# Swaps in an antibody Fv against NlpE

The target is copper resistance protein NlpE from Bacteroidia: MKQKLFLPILLIAVLFSACKKESTNDKQSEHSDSVIAVIHGSDSTTTAKTTIDWEGEYKGILPCEDCDGMEISLTLNFDYTFSQSISYIGKGGPYESQGNFEWGGSENIIVLKFEDGSQAKYLVSEEMITLLDENGERQGDEYVLRK

The starting Fv, with heavy (H:) and light (L:) chains each numbered sequentially: VH: EVQLVQSGPELKKPGASVKVSCKASGYTPFVYTMNWVRQAPGQGLEWMGWINDPNEPPTYADDFKGRFVFSLDTSVSTAYLQISSLKAEDTAVYYCERLFPISNWGQGTLVTVSS VL: DIQVTQSPSSLSASVGDRVTITCITSTDIKLLANWYQQKPGKVPKLLISGTKNLLPGVPSRFSGSGSGTDFTLTISSLQPEDVATYYCLQYNPYSKTFGQGTKVEIK

Co-folded model of the target and the binder:
Amino acid sequence: MKQKLFLPILLIAVLFSACKKESTNDKQSEHSDSVIAVIHGSDSTTTAKTTIDWEGEYKGILPCEDCDGMEISLTLNFDYTFSQSISYIGKGGPYESQGNFEWGGSENIIVLKFEDGSQAKYLVSEEMITLLDENGERQGDEYVLRK
Amino acid sequence: EVQLVQSGPELKKPGASVKVSCKASGYTPFVYTMNWVRQAPGQGLEWMGWINDPNEPPTYADDFKGRFVFSLDTSVSTAYLQISSLKAEDTAVYYCERLFPISNWGQGTLVTVSS
Amino acid sequence: DIQVTQSPSSLSASVGDRVTITCITSTDIKLLANWYQQKPGKVPKLLISGTKNLLPGVPSRFSGSGSGTDFTLTISSLQPEDVATYYCLQYNPYSKTFGQGTKVEIK
Repeated sequence: MKQKLFLPILLIAVLFSACKKESTNDKQSEHSDSVIAVIHGSDSTTTAKTTIDWEGEYKGILPCEDCDGMEISLTLNFDYTFSQSISYIGKGGPYESQGNFEWGGSENIIVLKFEDGSQAKYLVSEEMITLLDENGERQGDEYVLRK
Repeated sequence: EVQLVQSGPELKKPGASVKVSCKASGYTPFVYTMNWVRQAPGQGLEWMGWINDPNEPPTYADDFKGRFVFSLDTSVSTAYLQISSLKAEDTAVYYCERLFPISNWGQGTLVTVSS
Repeated sequence: DIQVTQSPSSLSASVGDRVTITCITSTDIKLLANWYQQKPGKVPKLLISGTKNLLPGVPSRFSGSGSGTDFTLTISSLQPEDVATYYCLQYNPYSKTFGQGTKVEIK
């Protein structure tokens, strides 16, 4: 866990470059565990943004080191705004927040920009979004919010 | 539990530089924003700016553009505040603050600049 | 930058009194206001986020209200442990500004 946090975003960029060089196109996998790119590899017509019904409300309980879990309801809107309700199980809530999001990761990742300057990155796939760590990497199946 | 531990107090002369560290411990599942806040003796809190990515420019409040530089070293989970060309009016306690998952403050670092 | 004016700059009240601290911003910040408490010799502590959301462990005698340019922190029944300086913070996107603070004392 801490070692993944120490793998900087720079390392990811280097790996992408190496993958581009070796695979002749972004390793699908790159999208690699992207539900959308699995069949065709990565191209602009088969991204989560263009092919998935990503608008709507996603819910789940994410891990929390200093609480029993973070109960999250996250709503994505077509105008690229979002709203979030979060409760810290055993601590307090719900706390409401909001902001705008942008597409990244070749249109498979959304970057939520909260009004206080904080961010969250989610990989978008069918009926679910997966919270990525600060380096843009997956953290495991317990980091999923579902429609 | 997330803890922010800052480097110890500094005594400097005008014109010198100082680098304050803020080491985060504990797990965070979100990309966090590290805020820097200044409090001169007997004065209120001043937000200086924030940094959330070592590869993107930090955000600085207007009064802190210039001699104040934020940086991150994610390999050691540490944020830094560097102040160059120190002036007597830079004498203050400097705090780091992190909002996610729950708001937490460093213990503060007293920087004293005396001629 | 958005200007934040906090009033009063200090106040003295008796235990059990209702205390009200106000924060006026130079532009509409919607609900993007936080309240902080700093007890003498201590680091600041976030009490209320997003105008009205009490943080864990904050006594229910604290409440926040307002919107737009006018915001209020209320302590319904002042207690000795509430002696502190209180700060509002606006965080209308990508910018933050503290009010100058309100020192609260017991008479």

All structures and binding outcomes here are computed, not measured.

## L:Y91K

Does L:Y91K hold the target more firmly than the starting baseline?

No, the predicted hold is far weaker. L:Tyr91 in CDR-L3 rests against target Glu115 and Asp116, while the lysine variant finds no reliable pose. A positive charge might seem suited to this acidic loop, but the ring's broad surface probably matters more.

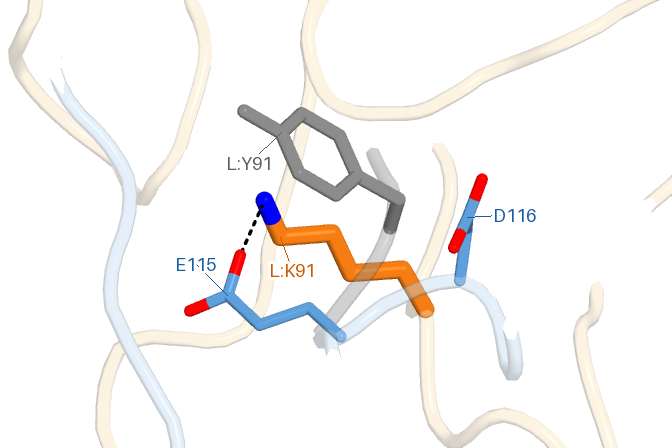
L:Y91K near target Glu115 and Asp116, with the old side chain gray, the new one orange and target residues blue. Only one of the repeated predictions is pictured each time, with dashes for its possible hydrogen bonds; some don't hold up in repeat predictions, and the text doesn't count them.

## H:G26N/L:Y94K

Does H:G26N/L:Y94K improve affinity?

No, predicted affinity drops sharply. H:Gly26 in CDR-H1 only grazes target Glu65, and L:Tyr94 in CDR-L3 brushes Lys113 and Glu115. The variant has no dependable placement, and such light contacts do not explain why.

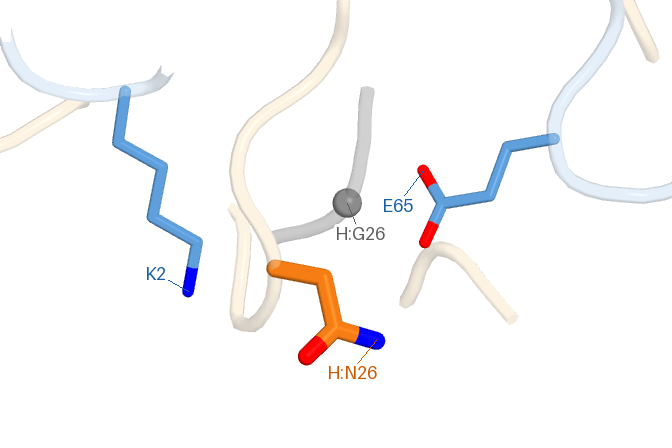
H:G26N overlaid on the baseline pose, near target Lys2 and Glu65.

## H:F100L

Which binds more strongly, H:F100L or the baseline?

The variant is predicted to be stronger and becomes the baseline. H:Phe100 in CDR-H3 hardly reaches target Ser118. In a different pose, H:Leu100 settles against Ser97, Phe114 and Asp116. The smaller, branched side chain may fit where a rigid ring cannot.

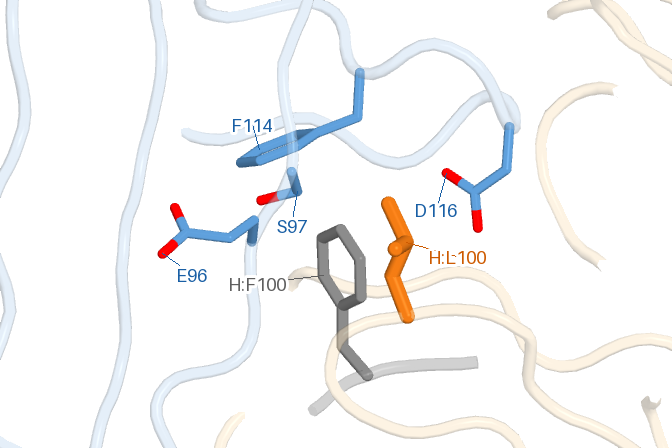
H:F100L near target Ser97, Phe114 and Asp116, with the old binder overlaid on the new pose.

## H:Y27L/H:N52T

Is the target held more firmly with H:Y27L/H:N52T?

No, the modelled grip is much looser, with no trustworthy pose. In the baseline, H:Tyr27 in CDR-H1 skims target Glu65 and Tyr88, and H:Asn52 in CDR-H2 hydrogen-bonds to the Gly117 backbone. Shorter threonine might miss that bond, but either swap could be responsible.

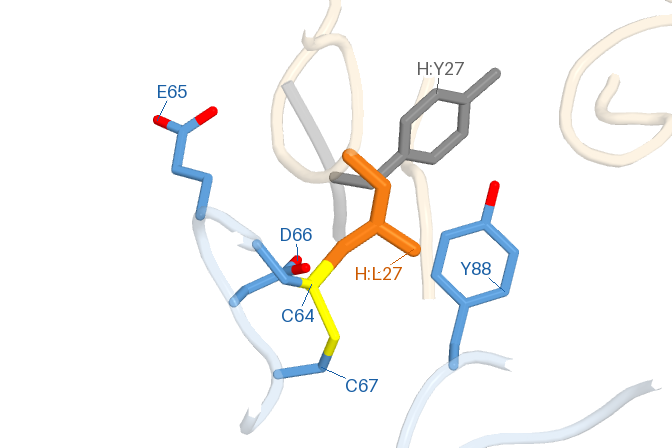
H:Y27L near target Glu65, Asp66 and Tyr88.

## H:F30P/H:T33G

Does affinity rise with H:F30P/H:T33G in CDR-H1?

No, computed affinity falls steeply and the pose becomes uncertain. H:Phe30 has no stable contact in this baseline, but H:Thr33 hydrogen-bonds to target Asp116 and Ser118 and lies against Gly117 and Ser118. Glycine removes its hydroxyl and packing surface, while proline could distort the loop; the effects cannot be separated.

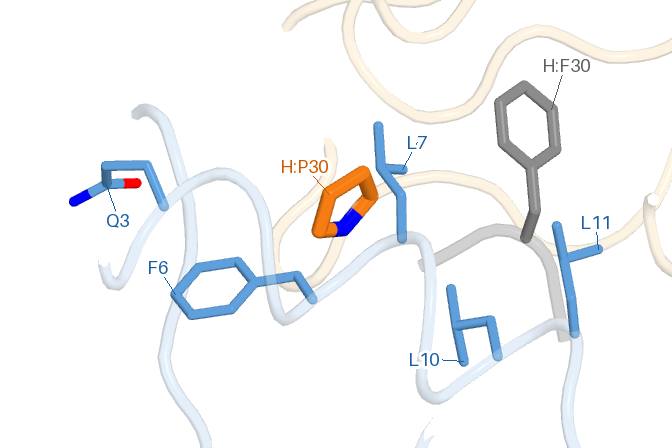
H:F30P overlaid on the baseline pose, near target Phe6, Leu7 and Leu10.

## H:Y32H

How does H:Y32H rank against the baseline?

The baseline is predicted to bind far more strongly. H:Tyr32 in CDR-H1 leans on target Phe114 and Ser118, whereas the histidine variant has no convincing pose. A smaller, more polar ring may cover this patch poorly.

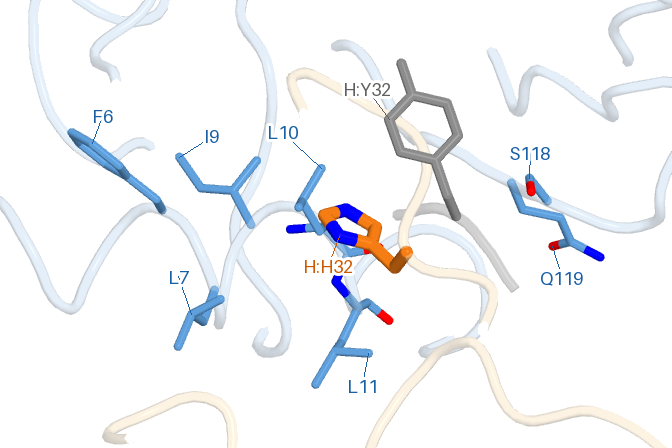
H:Y32H overlaid on the baseline pose, near target Leu10, Ser118 and Gln119.

## H:G26K/H:Y27I

Does H:G26K/H:Y27I tighten the hold?

No, the predicted hold is far weaker, with no settled pose. H:Gly26 grazes target Cys64 and Asp66, and H:Tyr27 grazes Glu65 and Tyr88. The nearby acids do not rescue a variant that gives up both glycine's flexibility and tyrosine's ring.

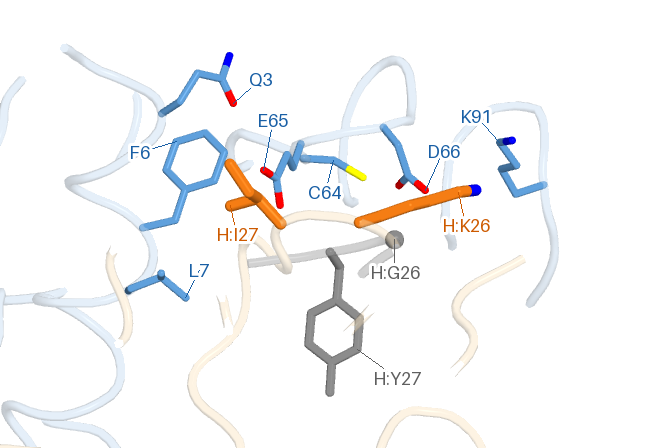
H:G26K/H:Y27I overlaid on the baseline pose, near target Cys64, Glu65 and Asp66.

## H:G26D/H:E56R

Does H:G26D/H:E56R improve affinity?

No, modelled affinity drops greatly, and no reliable complex emerges. Aspartate at H:26 could repel target Asp66. H:Glu56 in CDR-H2 has no lasting target contact, so contacts reveal little about reversing its charge.

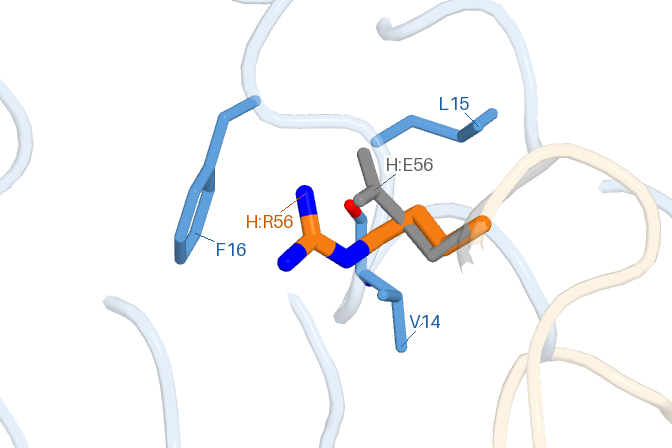
H:E56R overlaid on the baseline pose, near target Val14, Leu15 and Phe16.

## H:G26V/H:E56D

Which is stronger, H:G26V/H:E56D or the baseline?

The baseline, by a wide predicted margin; the variant's placement is unresolved. Aspartate preserves the charge at H:56, while valine adds bulk beside target Cys64 and Asp66. Polar, charged and hydrophobic replacements for H:Gly26 all fare badly, suggesting a need for glycine's compactness or flexibility, although each comes with another swap.

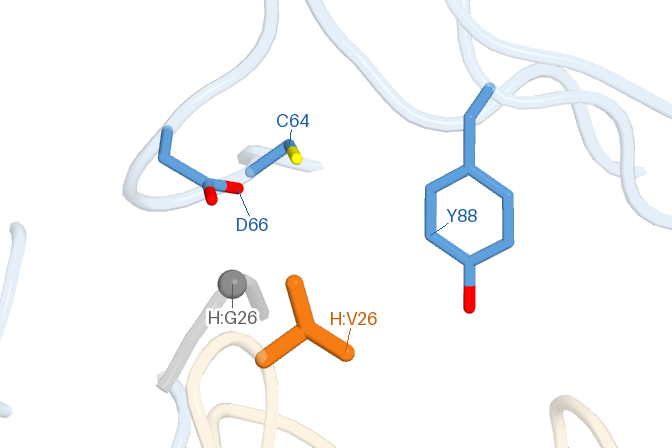
H:G26V overlaid on the baseline pose, near target Cys64, Asp66 and Tyr88.

## L:Y91H

Does L:Y91H leave the target more firmly bound?

No, it is predicted to bind less firmly. Where L:Tyr91 covers target Glu115 and Asp116, histidine only brushes Asp116. The pose shifts, and H:Tyr32 loses its packing with Phe114 and Ser118. The smaller ring seems only a partial substitute.

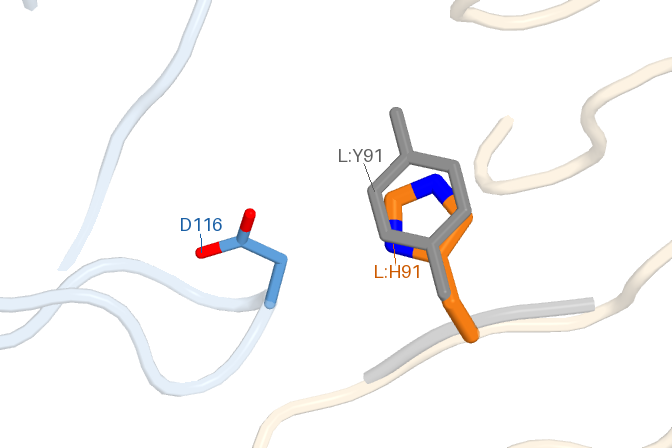
L:Y91H near target Asp116, with the old binder overlaid on the new pose.

## H:P29L/L:Y91R

Is affinity better with H:P29L/L:Y91R?

No, predicted affinity is much lower, with no credible pose. H:Pro29 makes no consistent contact, though it may shape CDR-H1. Arginine removes the ring resting on target Glu115 and Asp116. This echoes the lysine result, but the proline swap may contribute.

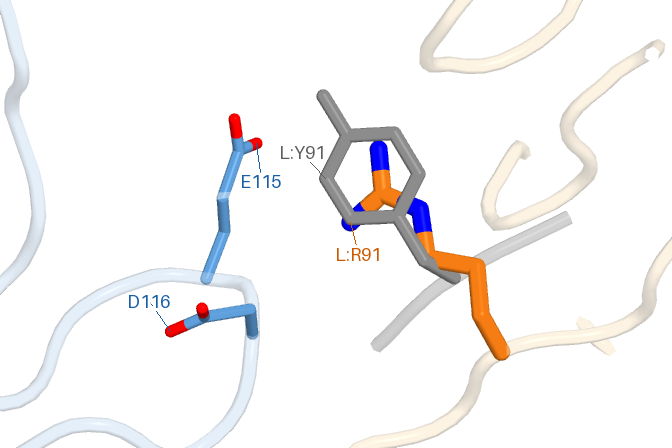
L:Y91R near target Glu115 and Asp116.

## H:T28R/H:F30I

How does H:T28R/H:F30I compare with the baseline?

They look about equivalent in the prediction, so the baseline stays. Neither original CDR-H1 residue has a steady contact. In a shifted pose, H:Arg28 lies against target Gln139 and H:Ile30 against hydrophobic Met70 and Leu131. H:Asn52 gains packing with Gln119, H:Asp53 a salt bridge to Lys121, and H:Thr74 a hydrogen bond to Asn135.

However, H:Val31 loses its backbone hydrogen bond to Gln119, and H:Tyr32 its packing with Phe114 and Ser118. Gains and losses apparently cancel.

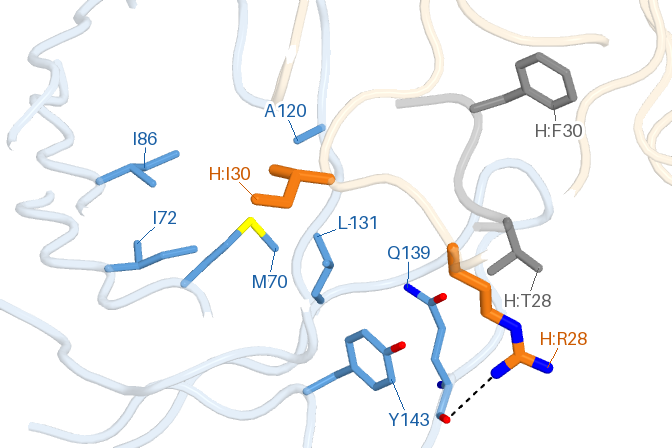
H:T28R/H:F30I near target Met70, Leu131 and Gln139, with the old binder overlaid on the new pose.

## H:Y27T

Does H:Y27T give a firmer hold?

No, the computed hold is far weaker and the pose undetermined. H:Tyr27's faint contacts with target Glu65 and Tyr88 hardly explain this. Its ring may support the shape of CDR-H1, which would also fit the paired leucine and isoleucine results.

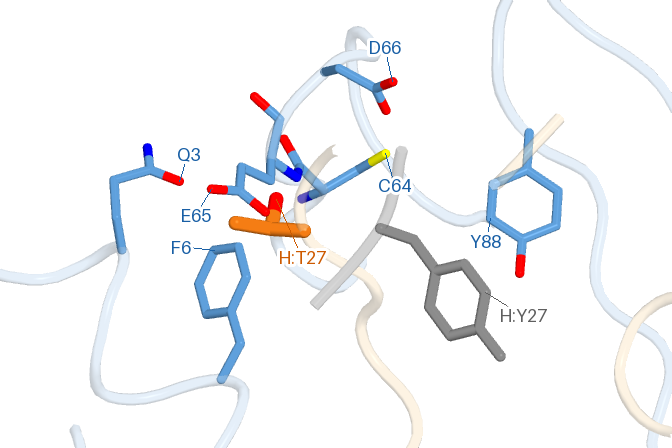
H:Y27T overlaid on the baseline pose, near target Glu65, Asp66 and Tyr88.

## H:Y32G

Does H:Y32G raise affinity?

No, expected affinity falls sharply, with no dependable pose. Glycine removes the whole side chain that meets target Phe114 and Ser118. Together with histidine, it suggests this site favors a full-sized aromatic ring.

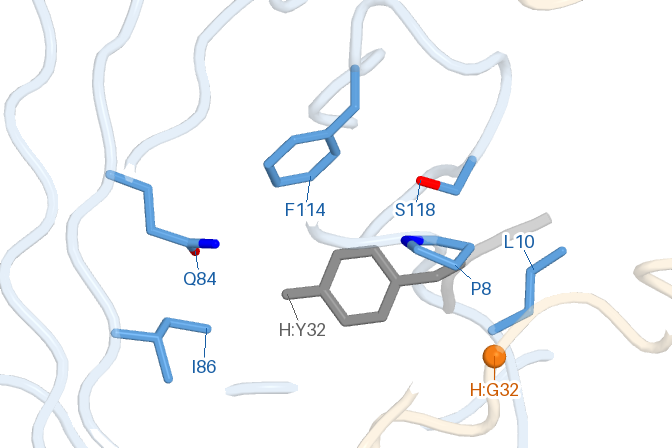
H:Y32G near target Gln84, Phe114 and Ser118.

## H:D53S/L:Y94S

Which binds more strongly, H:D53S/L:Y94S or the baseline?

The variant is predicted to be stronger, and both swaps carry forward. H:Asp53 in CDR-H2 has no stable contact, while serine grazes target Glu134. Neither residue at L:94 steadily engages the target. The pose shifts, H:Asn55 gains a hydrogen bond to Asn135, and H:Tyr32 loses its packing with Phe114. Removing a negative charge may ease the approach to this acidic loop, but neither swap is tested alone.

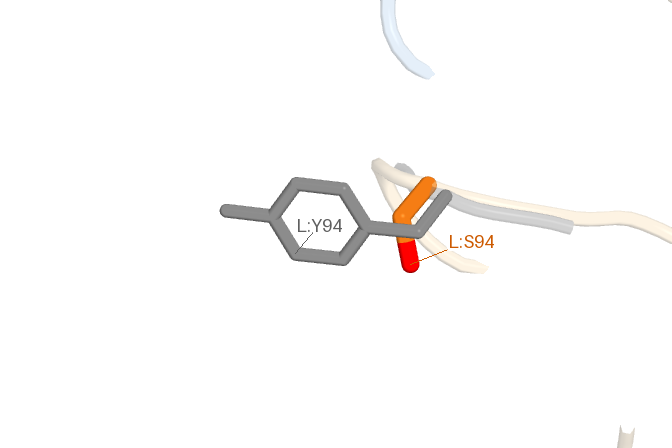
L:Y94S, with no target residue close enough to draw.

## L:I29E/L:P93Q

Is the target bound more firmly with L:I29E/L:P93Q?

Yes, the modelled hold is firmer, and both swaps join the baseline. L:29 in CDR-L1 has no steady contact before or after. In CDR-L3, L:Pro93 rests on target Glu115. Glutamine keeps that contact and adds hydrogen bonds to Asn100 and the backbone of Lys113 and Phe114. Its amide plausibly helps, though the gain belongs to the pair.

Elsewhere, H:Phe30 meets Gln139, H:Val31 meets Leu131, and H:Tyr32 regains Phe114. H:Gly26 loses a backbone hydrogen bond to Glu65, and H:Thr33 its packing with Gly117.

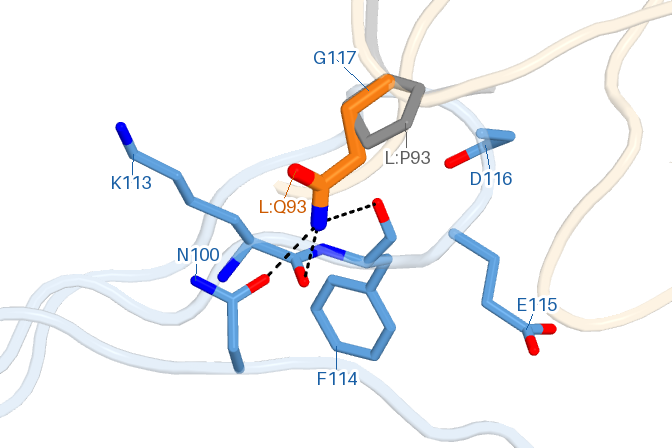
L:P93Q near target Asn100, Lys113, Phe114 and Glu115.

## H:D53S/H:F100L/L:I29E/L:Y94S/L:P93Q

These swaps together make the best design, predicted to bind far better than the start, with moderate confidence in its interface.

Its sequence is: VH: EVQLVQSGPELKKPGASVKVSCKASGYTPFVYTMNWVRQAPGQGLEWMGWINSPNEPPTYADDFKGRFVFSLDTSVSTAYLQISSLKAEDTAVYYCERLLPISNWGQGTLVTVSS VL: DIQVTQSPSSLSASVGDRVTITCITSTDEKLLANWYQQKPGKVPKLLISGTKNLLPGVPSRFSGSGSGTDFTLTISSLQPEDVATYYCLQYNQSSKTFGQGTKVEIK

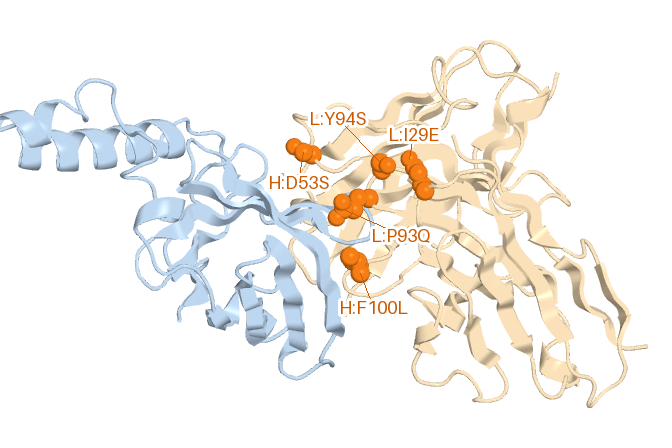
The final complex, with the target pale blue, the binder pale orange and changed side chains as orange spheres.

## What does this target want from a binder?

The predictions favor close packing and hydrogen bonds along target Lys113 to Ser118. Leucine suits H:100 against Ser97, Phe114 and Asp116. Tyrosine suits H:32 against Phe114, and L:91 against Glu115 and Asp116. The polar side chains of H:Thr33, H:Asn52, L:Gln93 and L:Lys96 accompany hydrogen bonds to this stretch's backbone.

Around that center, the modelled interface places H:Tyr27 and H:Ile102 against target Tyr88, H:Val31 against Ala120 and Leu131, and neutral H:Ser53 and H:Asn55 near the Glu134–Asn135 loop.

The predictions discourage replacing the tyrosines at H:27, H:32 or L:91, even with a positive charge facing the target's acids. Keeping H:Gly26 also looks prudent, though that evidence comes only from paired swaps. New contacts that displace existing ones may bring no predicted gain.